The target is a phosphopantetheine-binding protein from the Pseudomonas syringae group.

Target sequence: MSDRTEQLKALLARELDINMADVTPESRLKELGTDLDFDGAIMNIQTEFDLIIPDKVIDGFVTVQDLINYVSKHAK

Starting binder sequence: SRRRALFRELRRIVMEMAELQNVSQDFIYKYIVKPALEGEEPEELSPEEKQAIRRILRDNPELYERMREVIEELRQ

Backbone model:
Amino acid sequence: MSDRTEQLKALLARELDINMADVTPESRLKELGTDLDFDGAIMNIQTEFDLIIPDKVIDGFVTVQDLINYVSKHAK
Amino acid sequence: SRRRALFRELRRIVMEMAELQNVSQDFIYKYIVKPALEGEEPEELSPEEKQAIRRILRDNPELYERMREVIEELRQ
């Protein structure tokens, strides 16, 4: 079982330029950073985890937990 | 929404360019896309990175033109 929660929270904090402490599972992605920074975070995640996230799935992410769930389930 | 559609198109262009040039999506985003969107120059680039950027832009004129069209619309 791979728990990537801390890895992904650190990645988001870095890519969105926010404090790690502000990144909680309940945090809403649109409130953490700009659309541009979020798009960059998605591309970093796809690169880091060798993963392609379908556009429809990306559009459905609301919280940090949604992102963690998807990446944890689909990354090797 | 139009803005979301533009970011979806941008992601598709970056993925295609990355595949064609055998570079990471993250590299293209950070060193080509984000500077163009924000008007910021990337921080220090190695000679190898500068050369890679020049090659990518030279070899993908149609993709780069599509990217610039999307960026122009996002900046409005």

Every structure described here, and every gain, loss or lack of change, is estimated by computation rather than measured.

What happens when the starting binder takes L10I, R11I and K30A? The variant ranks lower. The mutations reshape a hydrophobic side chain and remove positive charges from the first and second helices. Neither the start nor the variant can be placed reliably on the target, so contacts cannot explain the drop. The start remains the current lead.

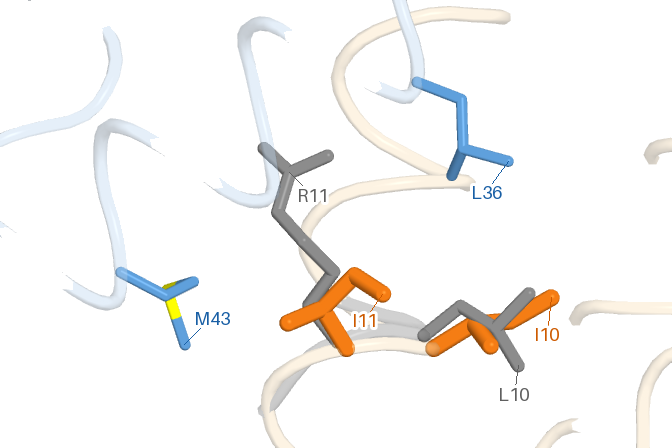
Binder mutations L10I and R11I are overlaid near target Leu36 and Met43, with old side chains gray, new ones orange and target residues blue. Only one of the repeated predictions is pictured each time, with dashes for its possible hydrogen bonds; the text follows the consensus of the predictions, so the two can differ.

How does K34F fare? It is predicted to impair binding and is dropped. An aromatic ring replaces a positive charge on the binder's second helix. Losing that charge may be unfavorable against an acidic target, but the binding position remains too uncertain to tell.

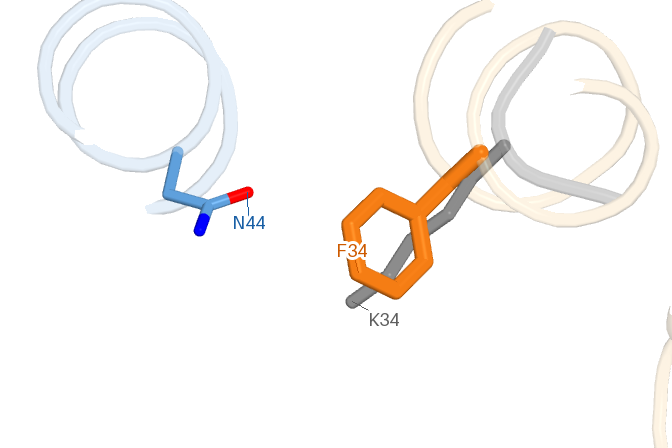
An overlay shows binder mutation K34F near target Asn44.

What do R3N, R8L and D26A do together? The variant is less likely to bind, by the model. The binder's first helix loses two arginines and its second an aspartate. With no dependable placement before or after, the cause is unclear, and the start is retained.

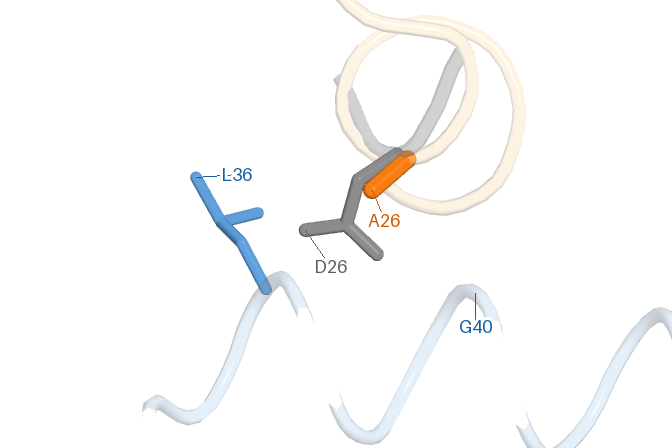
An overlay shows binder mutation D26A with target Leu36 and Gly40.

What is the effect of F7E, Q25E and D26E? Predicted affinity falls, and the current lead stands. The binder becomes more negative, which could repel the target's acidic surface, although there is still no trustworthy complex in which to check this.

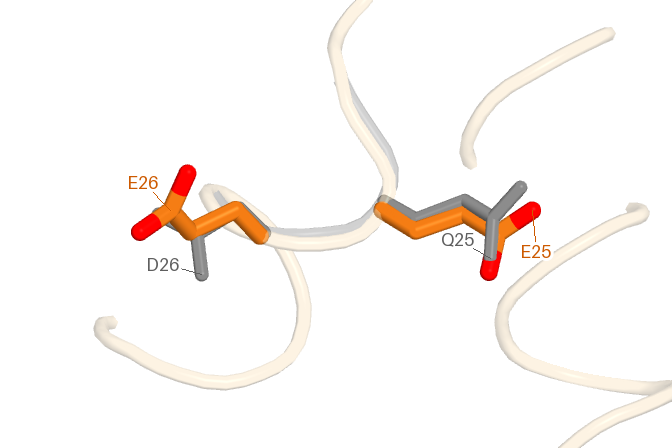
Binder mutations Q25E and D26E are overlaid, with no target residue near enough to draw.

What comes of D26P on its own? It is expected to hurt, so it is set aside. Proline removes a charge and restricts the backbone early in the binder's second helix. The docking stays unresolved and offers no explanation.

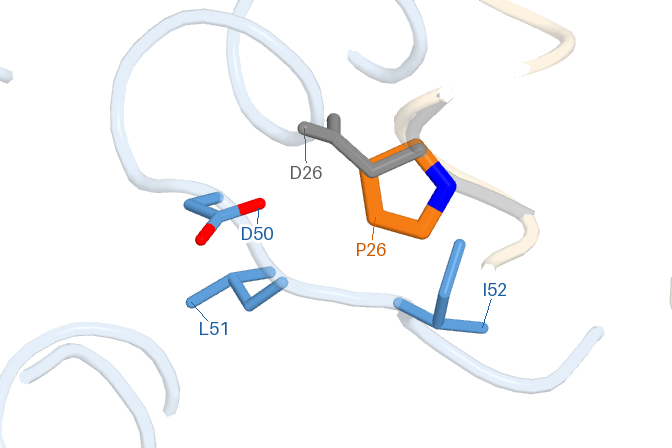
An overlay shows binder mutation D26P with target Asp50, Leu51 and Ile52.

What does Y29F change? It is predicted to improve binding, and the variant becomes the current lead. The binder now settles into a defined position, with Phe29, on its second helix, resting against target Leu36, Gly40 and Met43. Glycine leaves room for a ring between the hydrophobic side chains. Tyrosine's hydroxyl would probably be costly to bury there, which may be why phenylalanine suits the patch.

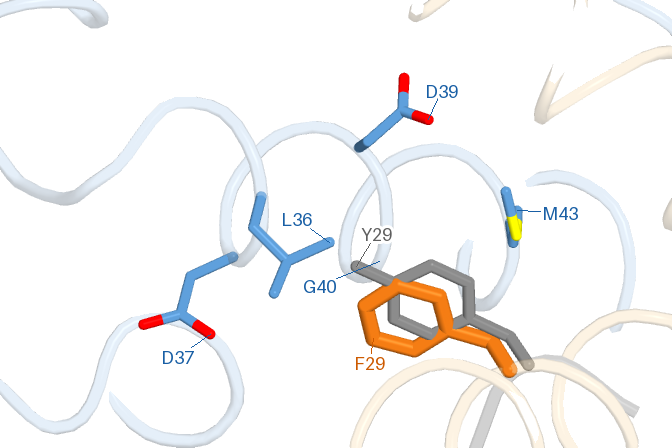
Binder mutation Y29F is shown among target Leu36, Asp37, Asp39, Gly40 and Met43.

How does the current lead respond to R8K, R12L and K34Y? Predicted affinity falls sharply, and the mutations are discarded. In the lead, binder Arg8 lies against target Asp55 and forms a salt bridge with Asp59. Binder Arg12 pairs with target Asp55, and binder Lys34 with target Asp37. The variant has no reliable placement. Disturbing these charge pairs is a plausible cause, though their separate effects are unknown.

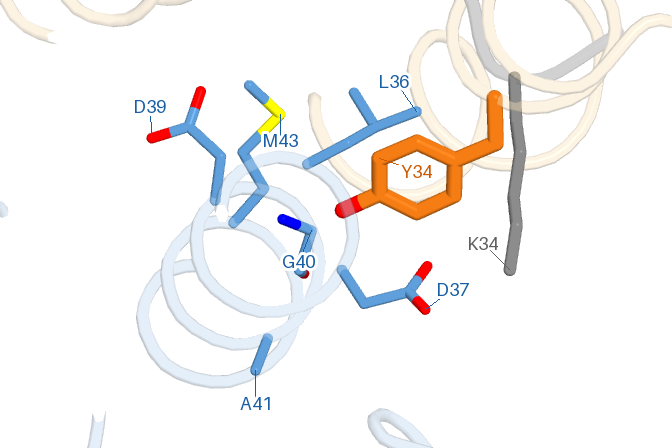
An overlay shows binder mutation K34Y near target Leu36, Asp37 and Gly40.

What follows from F7T, R8Y and D26Q? The variant ranks far lower and is not kept. Binder Phe7 had covered target Asp35, Leu36 and Asp39, while binder Arg8 paired with target Asp59. Binder Asp26 had hydrogen-bonded to target Asn44 and Thr47, despite lying near the like charge of target Glu15. The model can no longer position the binder, and any of these changes could be responsible.

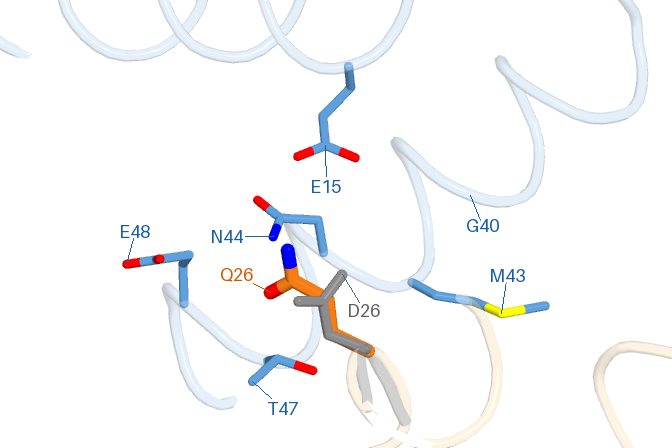
An overlay shows binder mutation D26Q near target Glu15, Asn44 and Thr47.

What difference does L37V make? It is predicted to improve binding greatly, and it joins Y29F in the current lead. Both leucine and valine at this position on the binder's second helix touch target Leu36. The shorter side chain may let the surfaces fit more comfortably, but the unchanged contact does not explain so large a gain.

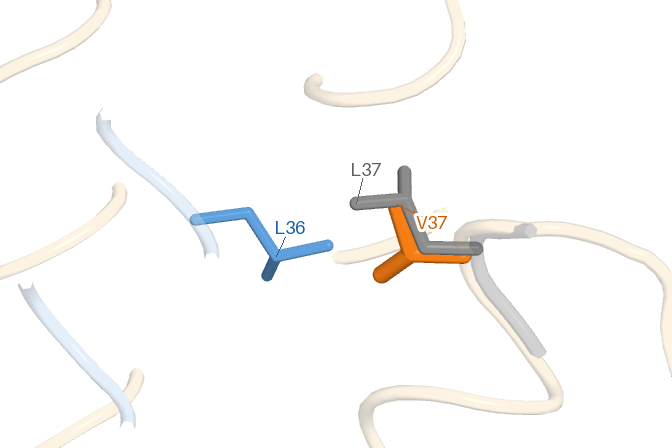
Binder mutation L37V is shown beside target Leu36.

Where do Q25P, D26P and D59E leave the binder? They are expected to hurt, and the current lead is unchanged. Binder Pro25 still touches target Met43 but cannot make the hydrogen bond that Gln25 made to target Gln46. Binder Pro26 rests on target Met43, Asn44 and Thr47 without the aspartate's hydrogen bonds. Binder position 59 makes no lasting contact in either form. Elsewhere, binder Phe29 reaches target Asp39, while binder Arg3 and Ser24 lose packing. The missing hydrogen bonds may contribute to the decline.

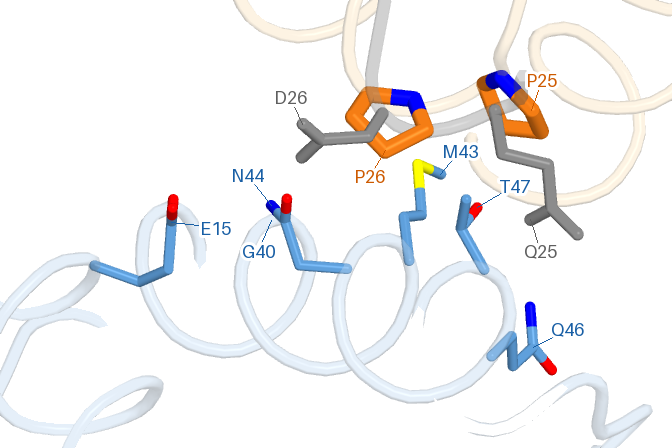
Binder mutations Q25P and D26P are shown with target Met43, Asn44, Gln46 and Thr47.

What results from R4A, D26R and K34E? The variant is much less likely to bind, by the model, and is dropped. Binder Arg4 had leaned on target Asp59, Asp26 had bonded to target Asn44 and Thr47, and Lys34 had paired with target Asp37. No clear binding position survives. Glutamate at 34 could turn attraction into repulsion, but it is not tested alone.

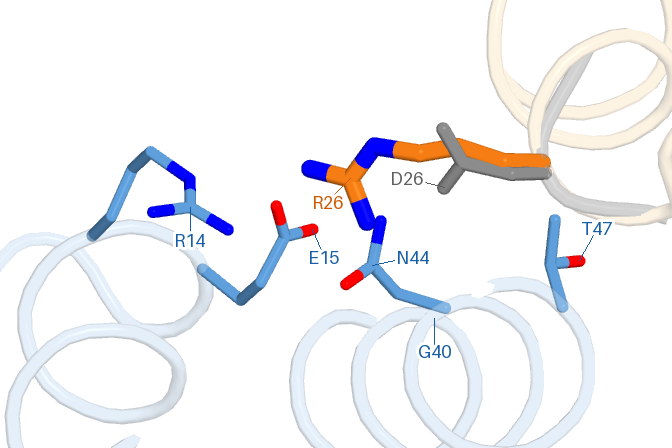
An overlay shows binder mutation D26R near target Arg14, Glu15, Asn44 and Thr47.

What does Q25P do by itself? It is predicted to impair binding severely, so Gln25 stays. The glutamine packed against target Met43 and hydrogen-bonded to Gln46, whereas proline only grazes target Met43 and Thr47. Binder Ser24 and Asp26 also lose interactions with target Thr47, and binder Arg3 leaves target Asp35. A new hydrogen bond from binder Arg4 to the backbone of target Asp59 evidently does not compensate. Both Pro25 variants suggest that glutamine's reach and polar tip matter, though the penalty depends on the accompanying mutations.

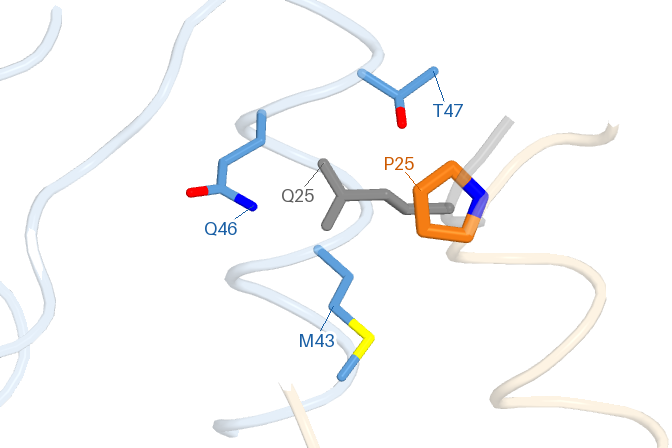
Binder mutation Q25P is shown with target Met43, Gln46 and Thr47.

How does R11N affect the complex? Predicted affinity falls steeply, and the current lead keeps its arginine. From the binder's first helix, Arg11 lies along target Met43 and Ile58 and forms salt bridges with target Asp39 and Asp55. With short, neutral asparagine, the placement becomes uncertain. The site seems to need both length and positive charge, consistent with the earlier lower-ranked variant containing R11I.

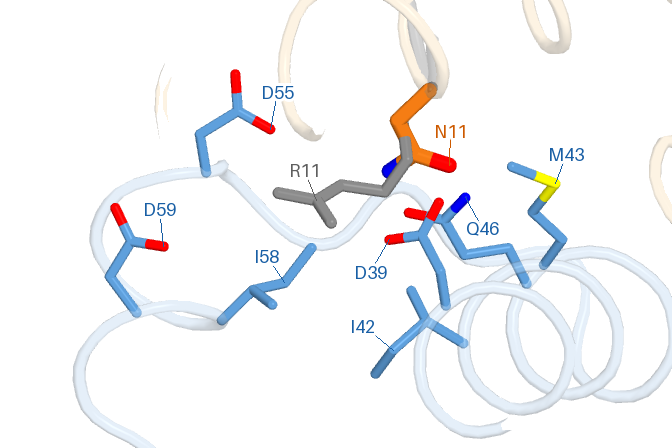
An overlay shows binder mutation R11N among target Asp39, Met43, Asp55 and Ile58.

What does D26P alone do in the current lead? Predicted binding is about the same, and the mutation is not adopted here. Proline gives up the hydrogen bonds to target Asn44 and Thr47, but keeps touching both, reaches target Met43 and removes the negative charge near target Glu15. Binder Arg11 and Ser24 lose some packing. These effects may roughly cancel. The same mutation ranked lower in the starting binder, so its effect depends on the surrounding sequence.

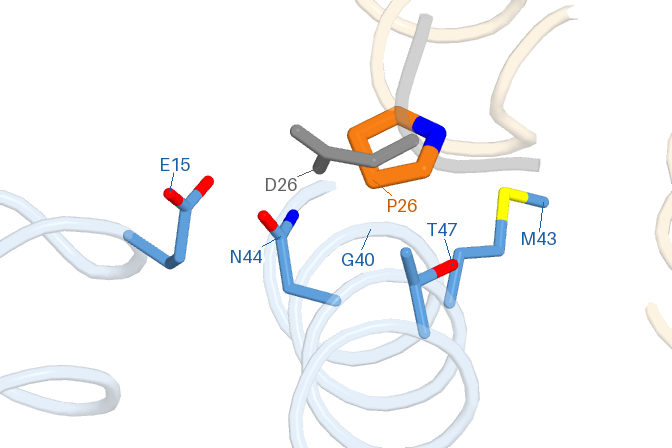
Binder mutation D26P is shown with target Glu15, Met43, Asn44 and Thr47.

What about D26R alone? It ranks far lower and is discarded. Although a positive charge might seem to complement target Glu15, the variant cannot be docked with any certainty. Since proline is tolerated in this lead, losing the aspartate's hydrogen bonds is unlikely to be the whole cause. Arginine may be too bulky beside target Asn44 and Thr47.

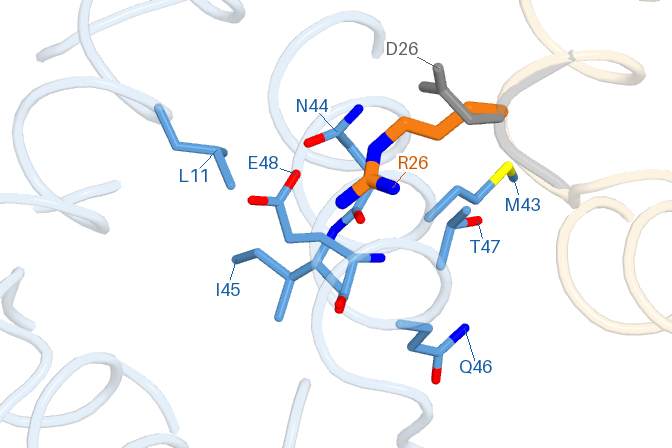
An overlay shows binder mutation D26R near target Met43, Asn44, Thr47 and Glu48.

How do F7H, D26P and Y31H perform together? Predicted affinity rises, and all three enter the current lead. Binder His7 keeps the phenylalanine's packing on target Asp35 and Asp39, loses touch with Leu36 and adds a hydrogen bond to Asp39. Binder Pro26 again rests on target Met43, Asn44 and Thr47, while position 31 has no persistent contact before or after. Binder Arg11 gains target Ile42, although binder Arg3 loses its salt bridge to target Asp35 and Ser24 leaves target Thr47. A polar ring plausibly suits the aspartates, but no variant isolates the histidine's contribution.

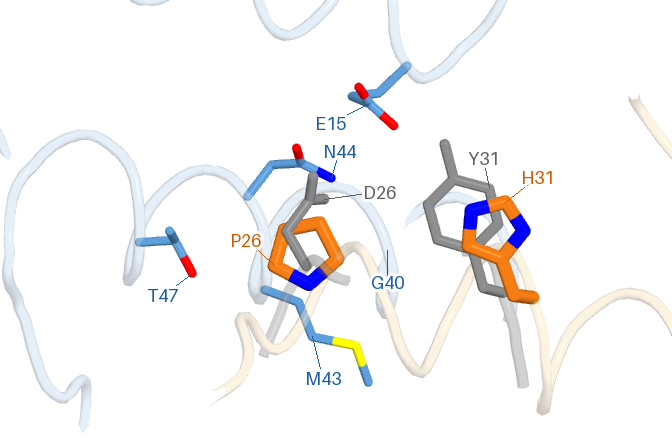
Binder mutations D26P and Y31H are shown with target Glu15, Met43, Asn44 and Thr47.

The best design overall carries F7H, D26P, Y29F, Y31H and L37V. It ranks far above the start and has a well-defined predicted interface.

Its sequence is: SRRRALHRELRRIVMEMAELQNVSQPFIFKHIVKPAVEGEEPEELSPEEKQAIRRILRDNPELYERMREVIEELRQ

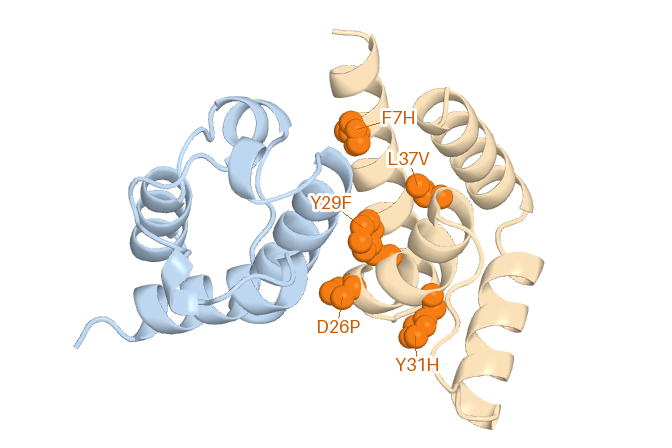
The whole final complex shows the target in pale blue and the binder in pale orange, with side chains that differ from the start as orange spheres.

For this target, the predictions favor a hydrophobic center bordered by positive and polar side chains. On the binder's first helix, Arg11 supplies a long, charged side chain that crosses target Ile42, Met43 and Ile58 and pairs with Asp39 and Asp55. Binder Arg8 and Arg12 pair with target Asp59 and Asp55, respectively, though neither was tested alone. Binder His7 offers a ring that can hydrogen-bond to target Asp39, while binder Val14 and Met15 add hydrophobic contact with target Met43 and Ile52.

On the binder's second helix, the model prefers phenylalanine to tyrosine at 29, over target Leu36, Gly40 and Met43, and valine to leucine at 37, beside target Leu36. Position 25 favors glutamine reaching target Gln46, and position 26 accepts a compact aspartate or proline once the binder is well seated. The predictions argue against proline at 25, bulky arginine at 26, a short neutral residue at 11, and combinations that strip away the positive charges facing the target's aspartates.